# Sequential mutation of a three-helix minibinder against a PemK family protein

## The starting design and its target

The target was a PemK family protein from Natrialbaceae, possibly one domain of a longer protein. PemK proteins are best known as the toxin halves of bacterial toxin–antitoxin pairs.

Target sequence: MASDLERCDVCYGDDPFKGADYSRPWVLISNESQPFQGDQYIALALTTRTWHDGFVRIPDDAWVEGGTPKSSSIVPWSVETIDANDIEFRQGRLETALVDETVATLTEYVS

The binder was a 74-residue helical minibinder, numbered like the target from the first residue shown.

Starting design: NYKARIAGGSPAERKRERKRLRRRLRRARRILAYLEAMKAQGNDSEANQALRKIVTRHIARVEERLRIVEAAMQ

No complex described here has been measured: the structures are models, and each ranking was estimated by computer from the predicted interface.

In the starting model, helices 2 and 3 of the binder lay against the target. At one end of helix 2, binder R23 and R24 hydrogen-bonded through their side chains to the target backbone at A20 and N85. Binder R27 reached the target's Y12, S23, A20 and D21 and formed a salt bridge with its E88. Further along the helix, binder I31 rested on target Y12, while Y34 and L35 covered P69, a loop proline of the target. Helix 3 supplied L51, I54, V55 and H58, which lay over the target strand running from E88 to Q91, with L51 also touching P69. Binder R61 hydrogen-bonded to the backbone of E88.

Mutations were then tried in turn. Each was made on the best-ranked design so far, called the template, and was carried forward only if it ranked better.

## R24Q with L51V

The first design combined R24Q on helix 2 with L51V on helix 3, and it ranked worse than the starting design, which remained the template. Binder R24 had hydrogen-bonded to the backbone of target N85 and lain against E88; L51 had covered P69 and Q91. The new complex was not modelled with confidence, so the replacement contacts cannot be read. Glutamine lacks arginine's charge and valine is smaller than leucine, so either change may have weakened the interface, but the pair does not show which mattered.

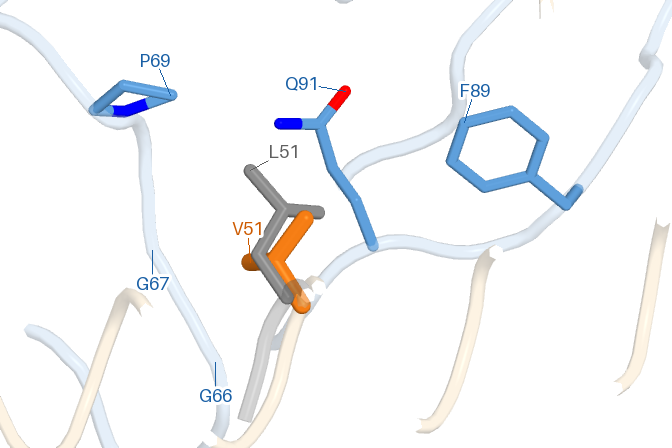
Close-up of L51V, with the old side chain in gray, the new one in orange and target residues G66, G67, P69, F89 and Q91 in blue. These views use one predicted model apiece and draw its polar contacts as dashes; the text goes by what most predictions agree on, which may be fewer bonds.

## R61H

R61H, on helix 3, left the computed ranking about where it was, and the template was kept. The arginine had hydrogen-bonded to the backbone of target E88, whereas the histidine held no lasting contact with the target. That single hydrogen bond probably contributed little to the predicted binding.

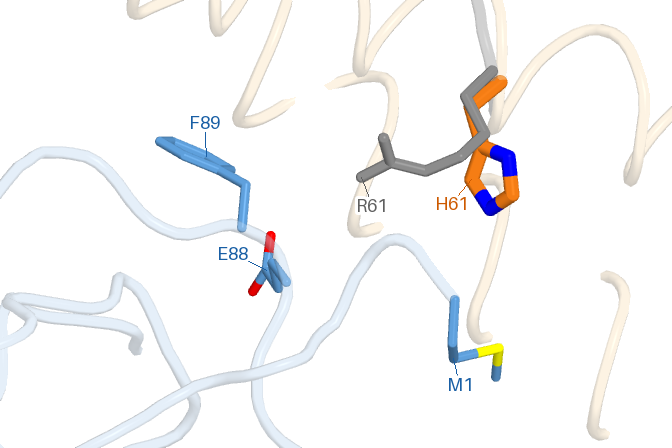
Close-up of R61H beside target residues M1, E88 and F89.

## R27H with Y34L

Two helix 2 positions changed together here, R27H and Y34L, and the design ranked better, becoming the new template. Binder R27 had made a broad set of polar contacts with target A20, D21 and S23, plus the salt bridge with E88. H27 kept only its contact with Y12 and a hydrogen bond to E88. At position 34, leucine still covered P69, as tyrosine had. Elsewhere, binder R23 gained a salt bridge with target D14, I31 reached F89 and L51 reached T68. A smaller side chain at 27 may have left more room for its neighbors, but the pair does not separate the two mutations.

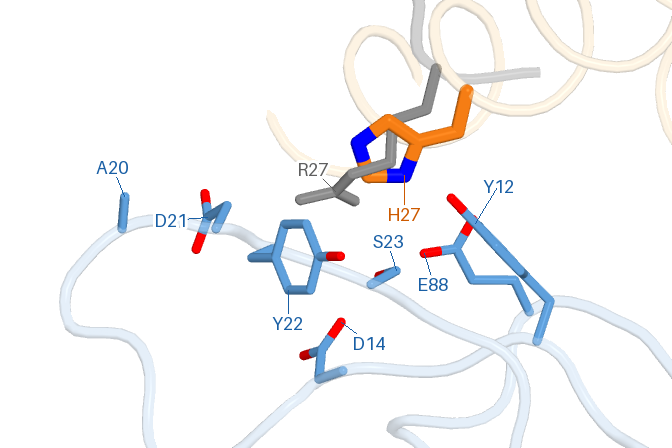
Close-up of R27H among target residues Y12, D14, A20, D21, Y22, S23 and E88.

## L51I

With L51I on helix 3, computed binding went down, so leucine stayed in the template. Binder L51 had touched T68, P69 and Q91 of the target. I51 lay instead against G66, G67 and T68, giving up the proline and the glutamine. The two side chains are equally greasy and equal in size, so the difference probably lies in shape, with the branched isoleucine fitting this spot less well.

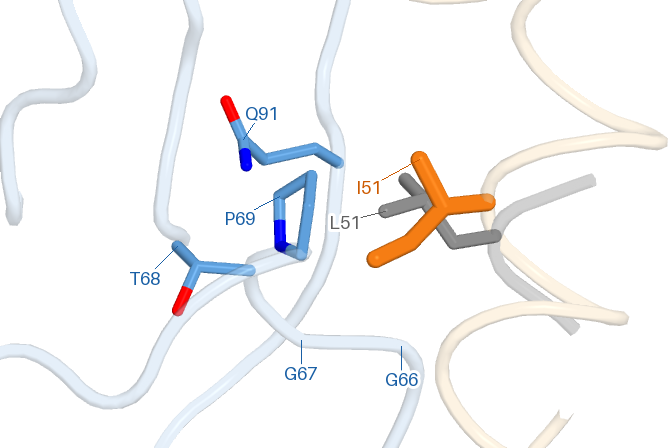
Close-up of L51I with target residues G66, G67, T68, P69 and Q91.

## R30G with N48L

The next design joined R30G on helix 2 to N48L at the start of helix 3. It ranked higher than the template and replaced it. Position 30 had no stable contact with the target either before or after. At position 48, asparagine had only grazed T68 and P69, while leucine settled against P69. A nonpolar side chain suits a proline surface better than a polar one, so the contacts point toward N48L, though R30G was never tested apart from it.

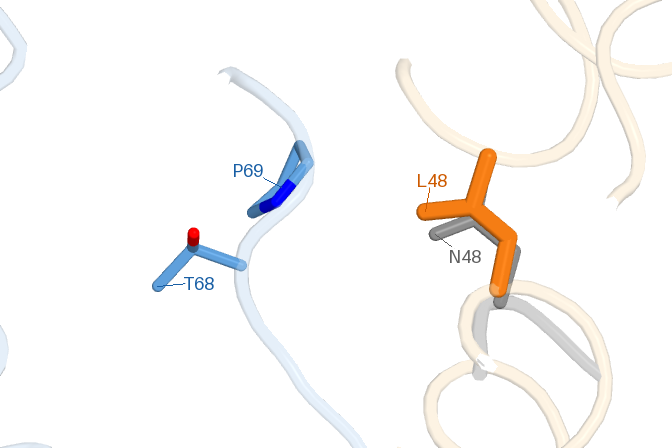
Close-up of N48L beside target residues T68 and P69.

## I31L with L34I

I31L and L34I exchanged the two kinds of branched side chain at neighboring sites on helix 2. The design ranked far worse, and the template stood. Binder I31 had bridged target Y12 and F89, and L34 had covered P69. No reliable placement of the binder emerged from the model, so the new contacts are unknown. Size and polarity were conserved, which suggests that side-chain shape mattered at one or both positions.

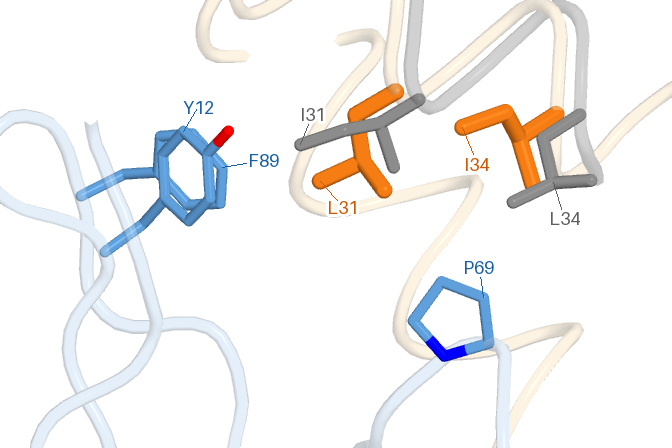
Close-up of I31L and L34I near target residues Y12, P69 and F89.

## H27R

H27R restored the original arginine on helix 2, now within the improved template, and the design ranked worse. Histidine was therefore retained. Binder H27 had touched Y12 and hydrogen-bonded to E88 and to the backbone of D21. R27 made many more contacts, including salt bridges with target D14 and E88 and hydrogen bonds around A20, D21 and S23. At the same time, binder R23 lost its salt bridge with D14, and R24 lost a hydrogen bond to the backbone of I87. The longer, charged side chain may have displaced useful contacts of its neighbors. This single mutation supports histidine over arginine at position 27, at least in this template.

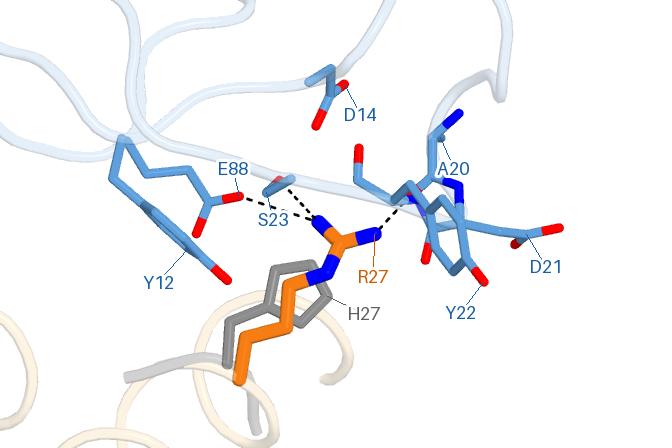
Close-up of H27R among target residues Y12, D14, A20, D21, Y22, S23 and E88.

## R20M

R20M, near the start of the helix 2 contact region, gave a design that ranked about level with the template, which was left unchanged. Binder R20 had only brushed target N85, and M20 made no lasting contact at all. Binder R24 also lost its hydrogen bond to the backbone of I87. With so little contact to lose at position 20, a small effect is unsurprising.

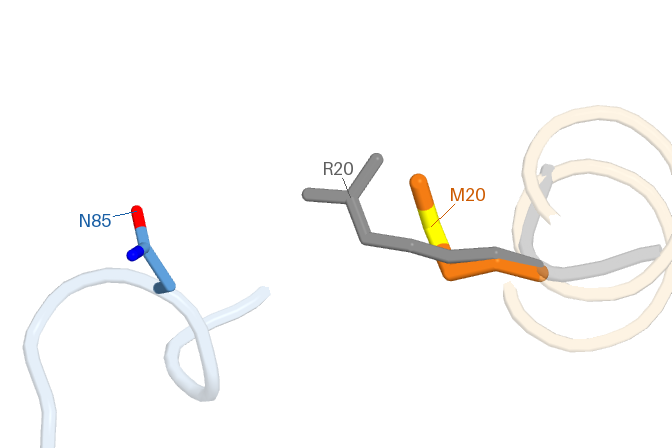
Close-up of R20M beside target residue N85.

## L35T

When L35T was introduced on helix 2, the design ranked lower, and leucine was kept. Binder L35 had lain against target P69; T35 had no stable contact there. The salt bridge between binder R23 and target D14 disappeared as well. Threonine is smaller and more polar than leucine, so it was probably a poorer partner for the proline.

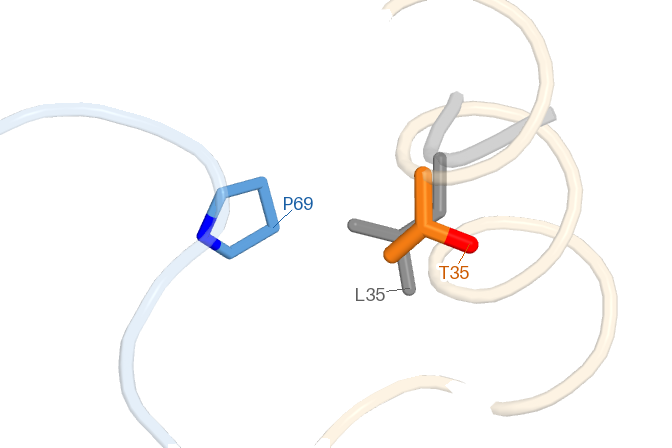
Close-up of L35T beside target residue P69.

## L34V with L51M

L34V on helix 2 was paired with L51M on helix 3, and computed binding went down sharply; neither mutation was carried forward. Yet the contacts at both positions survived: V34 still lay on target P69, and M51 still touched T68, P69 and Q91. The contacts therefore do not explain the size of the drop, and the pair does not reveal which substitution was responsible.

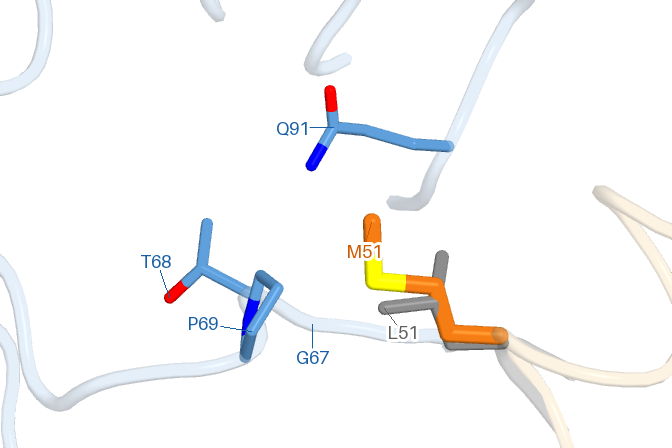
Close-up of L51M with target residues G67, T68, P69 and Q91.

## H27Y with L51I

This design combined H27Y on helix 2 with L51I on helix 3. It ranked far lower than the template, which stayed in place. Binder Y27 touched target Y12, P25, P69 and Q91 and hydrogen-bonded to Q91, but it no longer bonded to E88. I51 moved to R90 and Q91, and L34 lost its contact with P69. Binder R24 exchanged its backbone hydrogen bonds at N85 and I87 for salt bridges with D14 and E88. Such widespread changes suggest that the bulkier tyrosine did not fit the existing arrangement, although L51I, which had ranked worse alone in an earlier template, may have contributed.

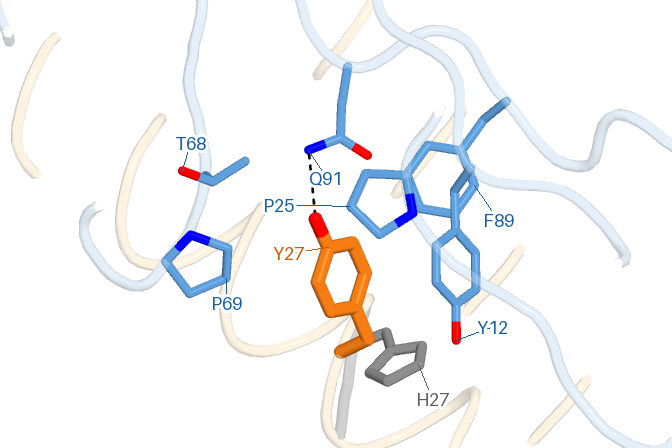
Close-up of H27Y, with the old binder laid onto the new pose, and target residues Y12, P25, T68, P69, F89 and Q91.

## I31F

I31F, on helix 2, ranked far worse, and the template was unchanged. Binder I31 had sat against target Y12 and F89. With phenylalanine the binder could not be placed confidently, so its new contacts remain unknown. The aromatic ring is larger than isoleucine's side chain and may not have fitted the space between helix and target.

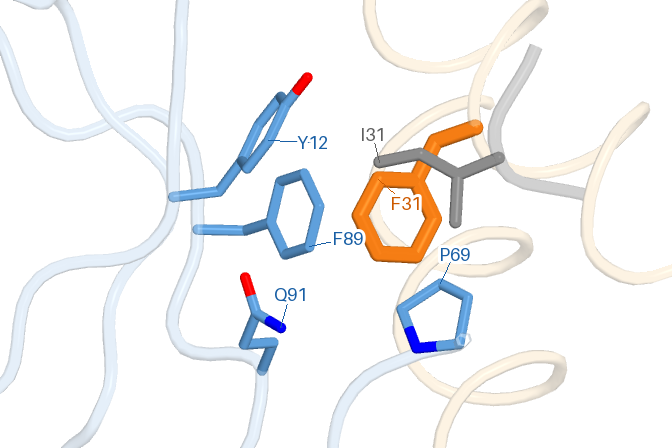
Close-up of I31F with target residues Y12, P69, F89 and Q91.

## R23N with H27Q

R23N and H27Q, both on helix 2, together produced a large fall in the computed ranking, and both were dropped. Binder R23 had formed salt bridges with target D14 and D21; N23 retained only a hydrogen bond to D21. Binder Q27 hydrogen-bonded to Y12 and to the backbone of S23, losing the bond to E88. Binder R24 again left the backbone of N85 and I87 for salt bridges with D14 and E88, and I31 lost F89. Asparagine cannot supply arginine's positive charge beside these acids, but the share due to each mutation is unresolved.

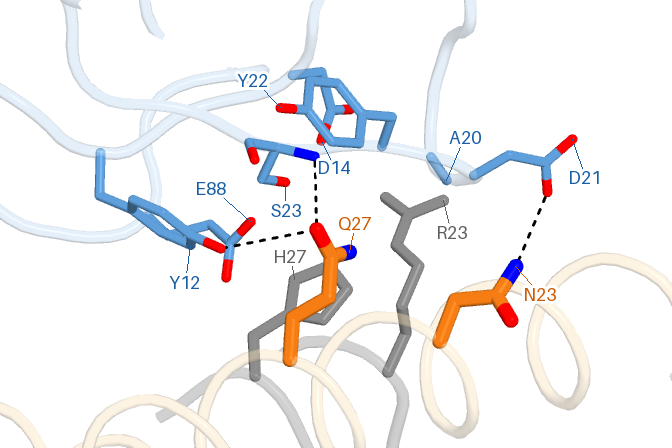
Close-up of R23N and H27Q among target residues Y12, D14, A20, D21, Y22, S23 and E88.

## A47S

A47S lay near the start of helix 3, and the design carrying it ranked better and became the template. Binder A47 had made only marginal contact with target G66. The serine side chain hydrogen-bonded to the backbone of that glycine. A small polar group probably suited this site because it could pair with exposed backbone without adding much bulk.

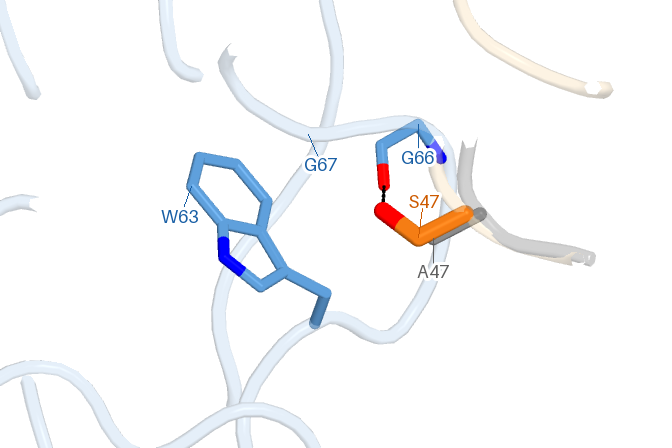
Close-up of A47S with target residues W63, G66 and G67.

## H27E with S47K

H27E on helix 2 and S47K on helix 3 were tested together, and the design ranked far below the template, which was retained. Binder E27 sat close to target E88, placing like charges together where histidine had hydrogen-bonded. K47 lay against W63 and G66, but the serine's hydrogen bond to G66 was gone. Binder R24 once more gave up its backbone bonds, and I31 lost F89. Charge repulsion at position 27 is a likely contributor, though the effect of S47K cannot be separated from it.

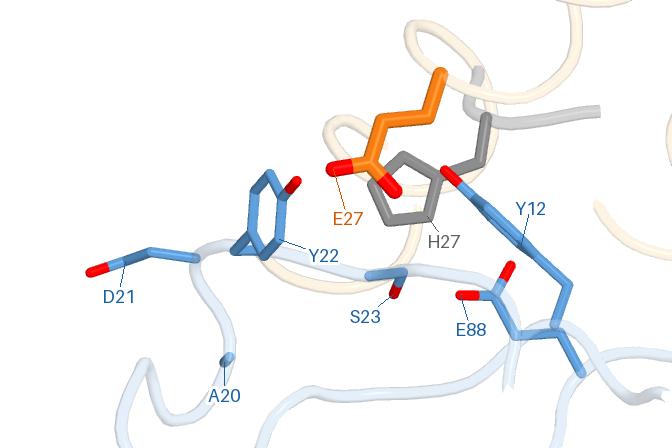
Close-up of H27E with target residues Y12, A20, D21, Y22, S23 and E88.

## I31T

For I31T, on helix 2, computed binding went down by a large margin, and isoleucine remained. Its contacts with target Y12 and F89 vanished, leaving threonine with only a glancing touch on P69. Threonine is branched like isoleucine but smaller and more polar, so the loss probably reflects a need for greasy bulk between those two aromatic residues.

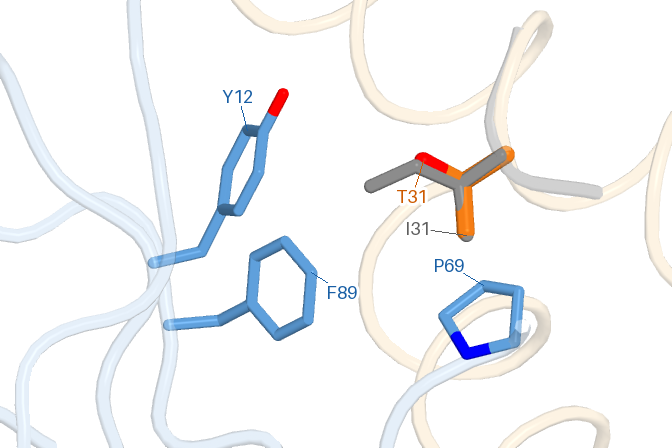
Close-up of I31T with target residues Y12, P69 and F89.

## R14L with Q41R

R14L and Q41R, at opposite ends of helix 2, gave a design that ranked about the same as the template, so neither was adopted. Neither position held a lasting contact with the target before or after mutation. That absence probably explains why changes in charge and polarity had so little effect on predicted binding.

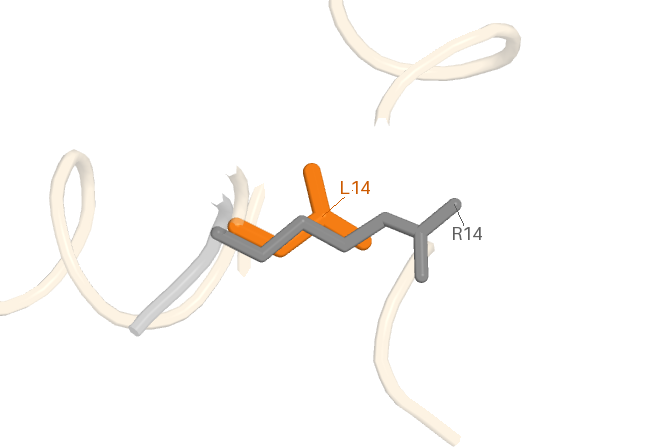
Close-up of R14L, where no target residue is close enough to be drawn.

## L48F

L48F, on helix 3, ranked far worse, and leucine was kept. Binder L48 had rested on target P69, whereas F48 merely skimmed T68 and P69. Binder R20 gained a hydrogen bond to the backbone of N85, without rescuing the ranking. The larger aromatic ring was probably too bulky for the space that leucine filled.

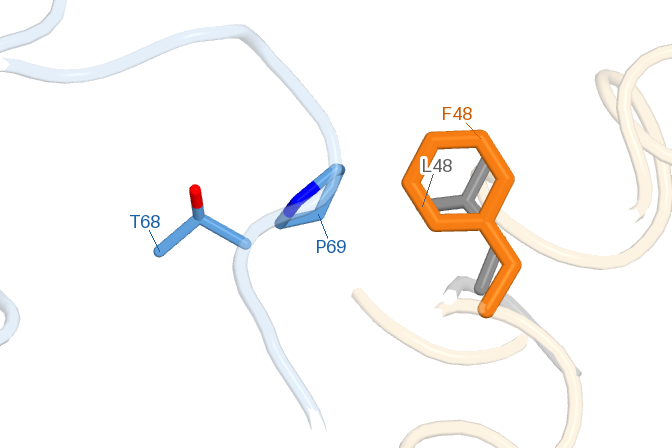
Close-up of L48F beside target residues T68 and P69.

## A50S

A50S, one helical turn from position 47 on helix 3, ranked higher than the template and was carried forward. Binder A50 had only grazed target G66; S50 hydrogen-bonded to the backbone there through its side chain. Binder L51 also gained contact with G66, while H27 lost its hydrogen bond to the backbone of D21. As at position 47, a small hydroxyl-bearing side chain probably satisfied exposed backbone at little cost in space.

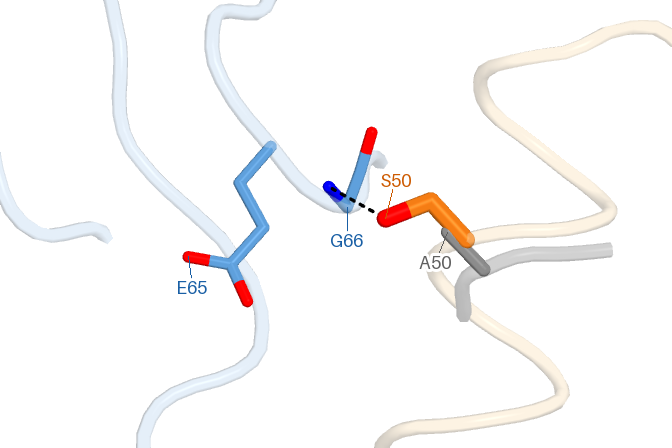
Close-up of A50S with target residues E65 and G66.

## The best-ranked design

The A50S design was the best overall. It ranked far better than the starting design and combined R27H, Y34L, R30G, N48L, A47S and A50S.

Final design: NYKARIAGGSPAERKRERKRLRRRLRHARGILALLEAMKAQGNDSESLQSLRKIVTRHIARVEERLRIVEAAMQ

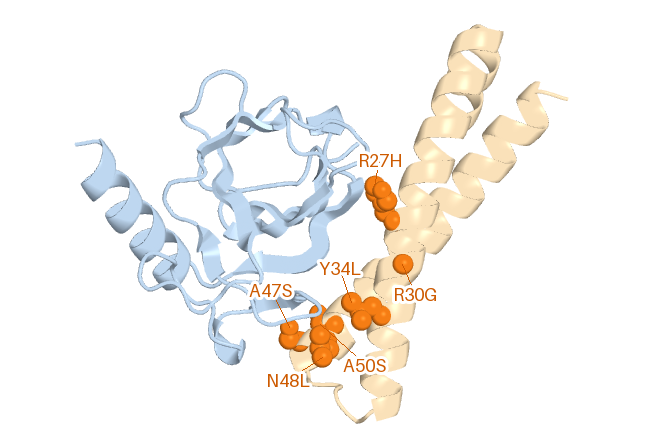
The whole final complex, with the target in pale blue, the binder in pale orange and the side chains that differ from the start as orange spheres.

Its interface was modelled with confidence. Binder L34, L35, M38, L48 and L51 gathered around target P69, I31 lay against Y12 and F89, and S47 and S50 both bonded to the backbone of G66.

## What this target wants from a binder

The predictions favored a greasy cluster around target P69. Leucine was the best-ranked choice tried at binder positions 34, 35, 48 and 51. Threonine at 35, phenylalanine at 48 and isoleucine at 51 each ranked lower as single mutations. The evidence against valine and methionine at 51, and against isoleucine and valine at 34, is weaker because those changes came in pairs. Position 31, facing target Y12 and F89, favored isoleucine: phenylalanine and threonine each caused a large drop alone, and leucine did so alongside L34I.

Beside the backbone of target G66, small polar side chains were favored. Serine improved on alanine at both 47 and 50, while lysine at 47 was tried only together with H27E.

Near target E88, histidine was the favored residue at position 27. Arginine ranked worse alone despite making more contacts; tyrosine, glutamine and glutamate ranked far worse, each alongside another mutation. A negative charge here looks especially unpromising. Arginines at 23 and 24 appear worth keeping, since they reached the target's acidic residues and the backbone at A20, N85 and I87, but their replacements were tested only in pairs.

Positions 20 and 61 tolerated the single changes tried, and 14 and 41 tolerated theirs together, so these sites offer more freedom. The predictions advise against oversized or polar side chains in the greasy cluster, and against judging a mutation by how many contacts it adds.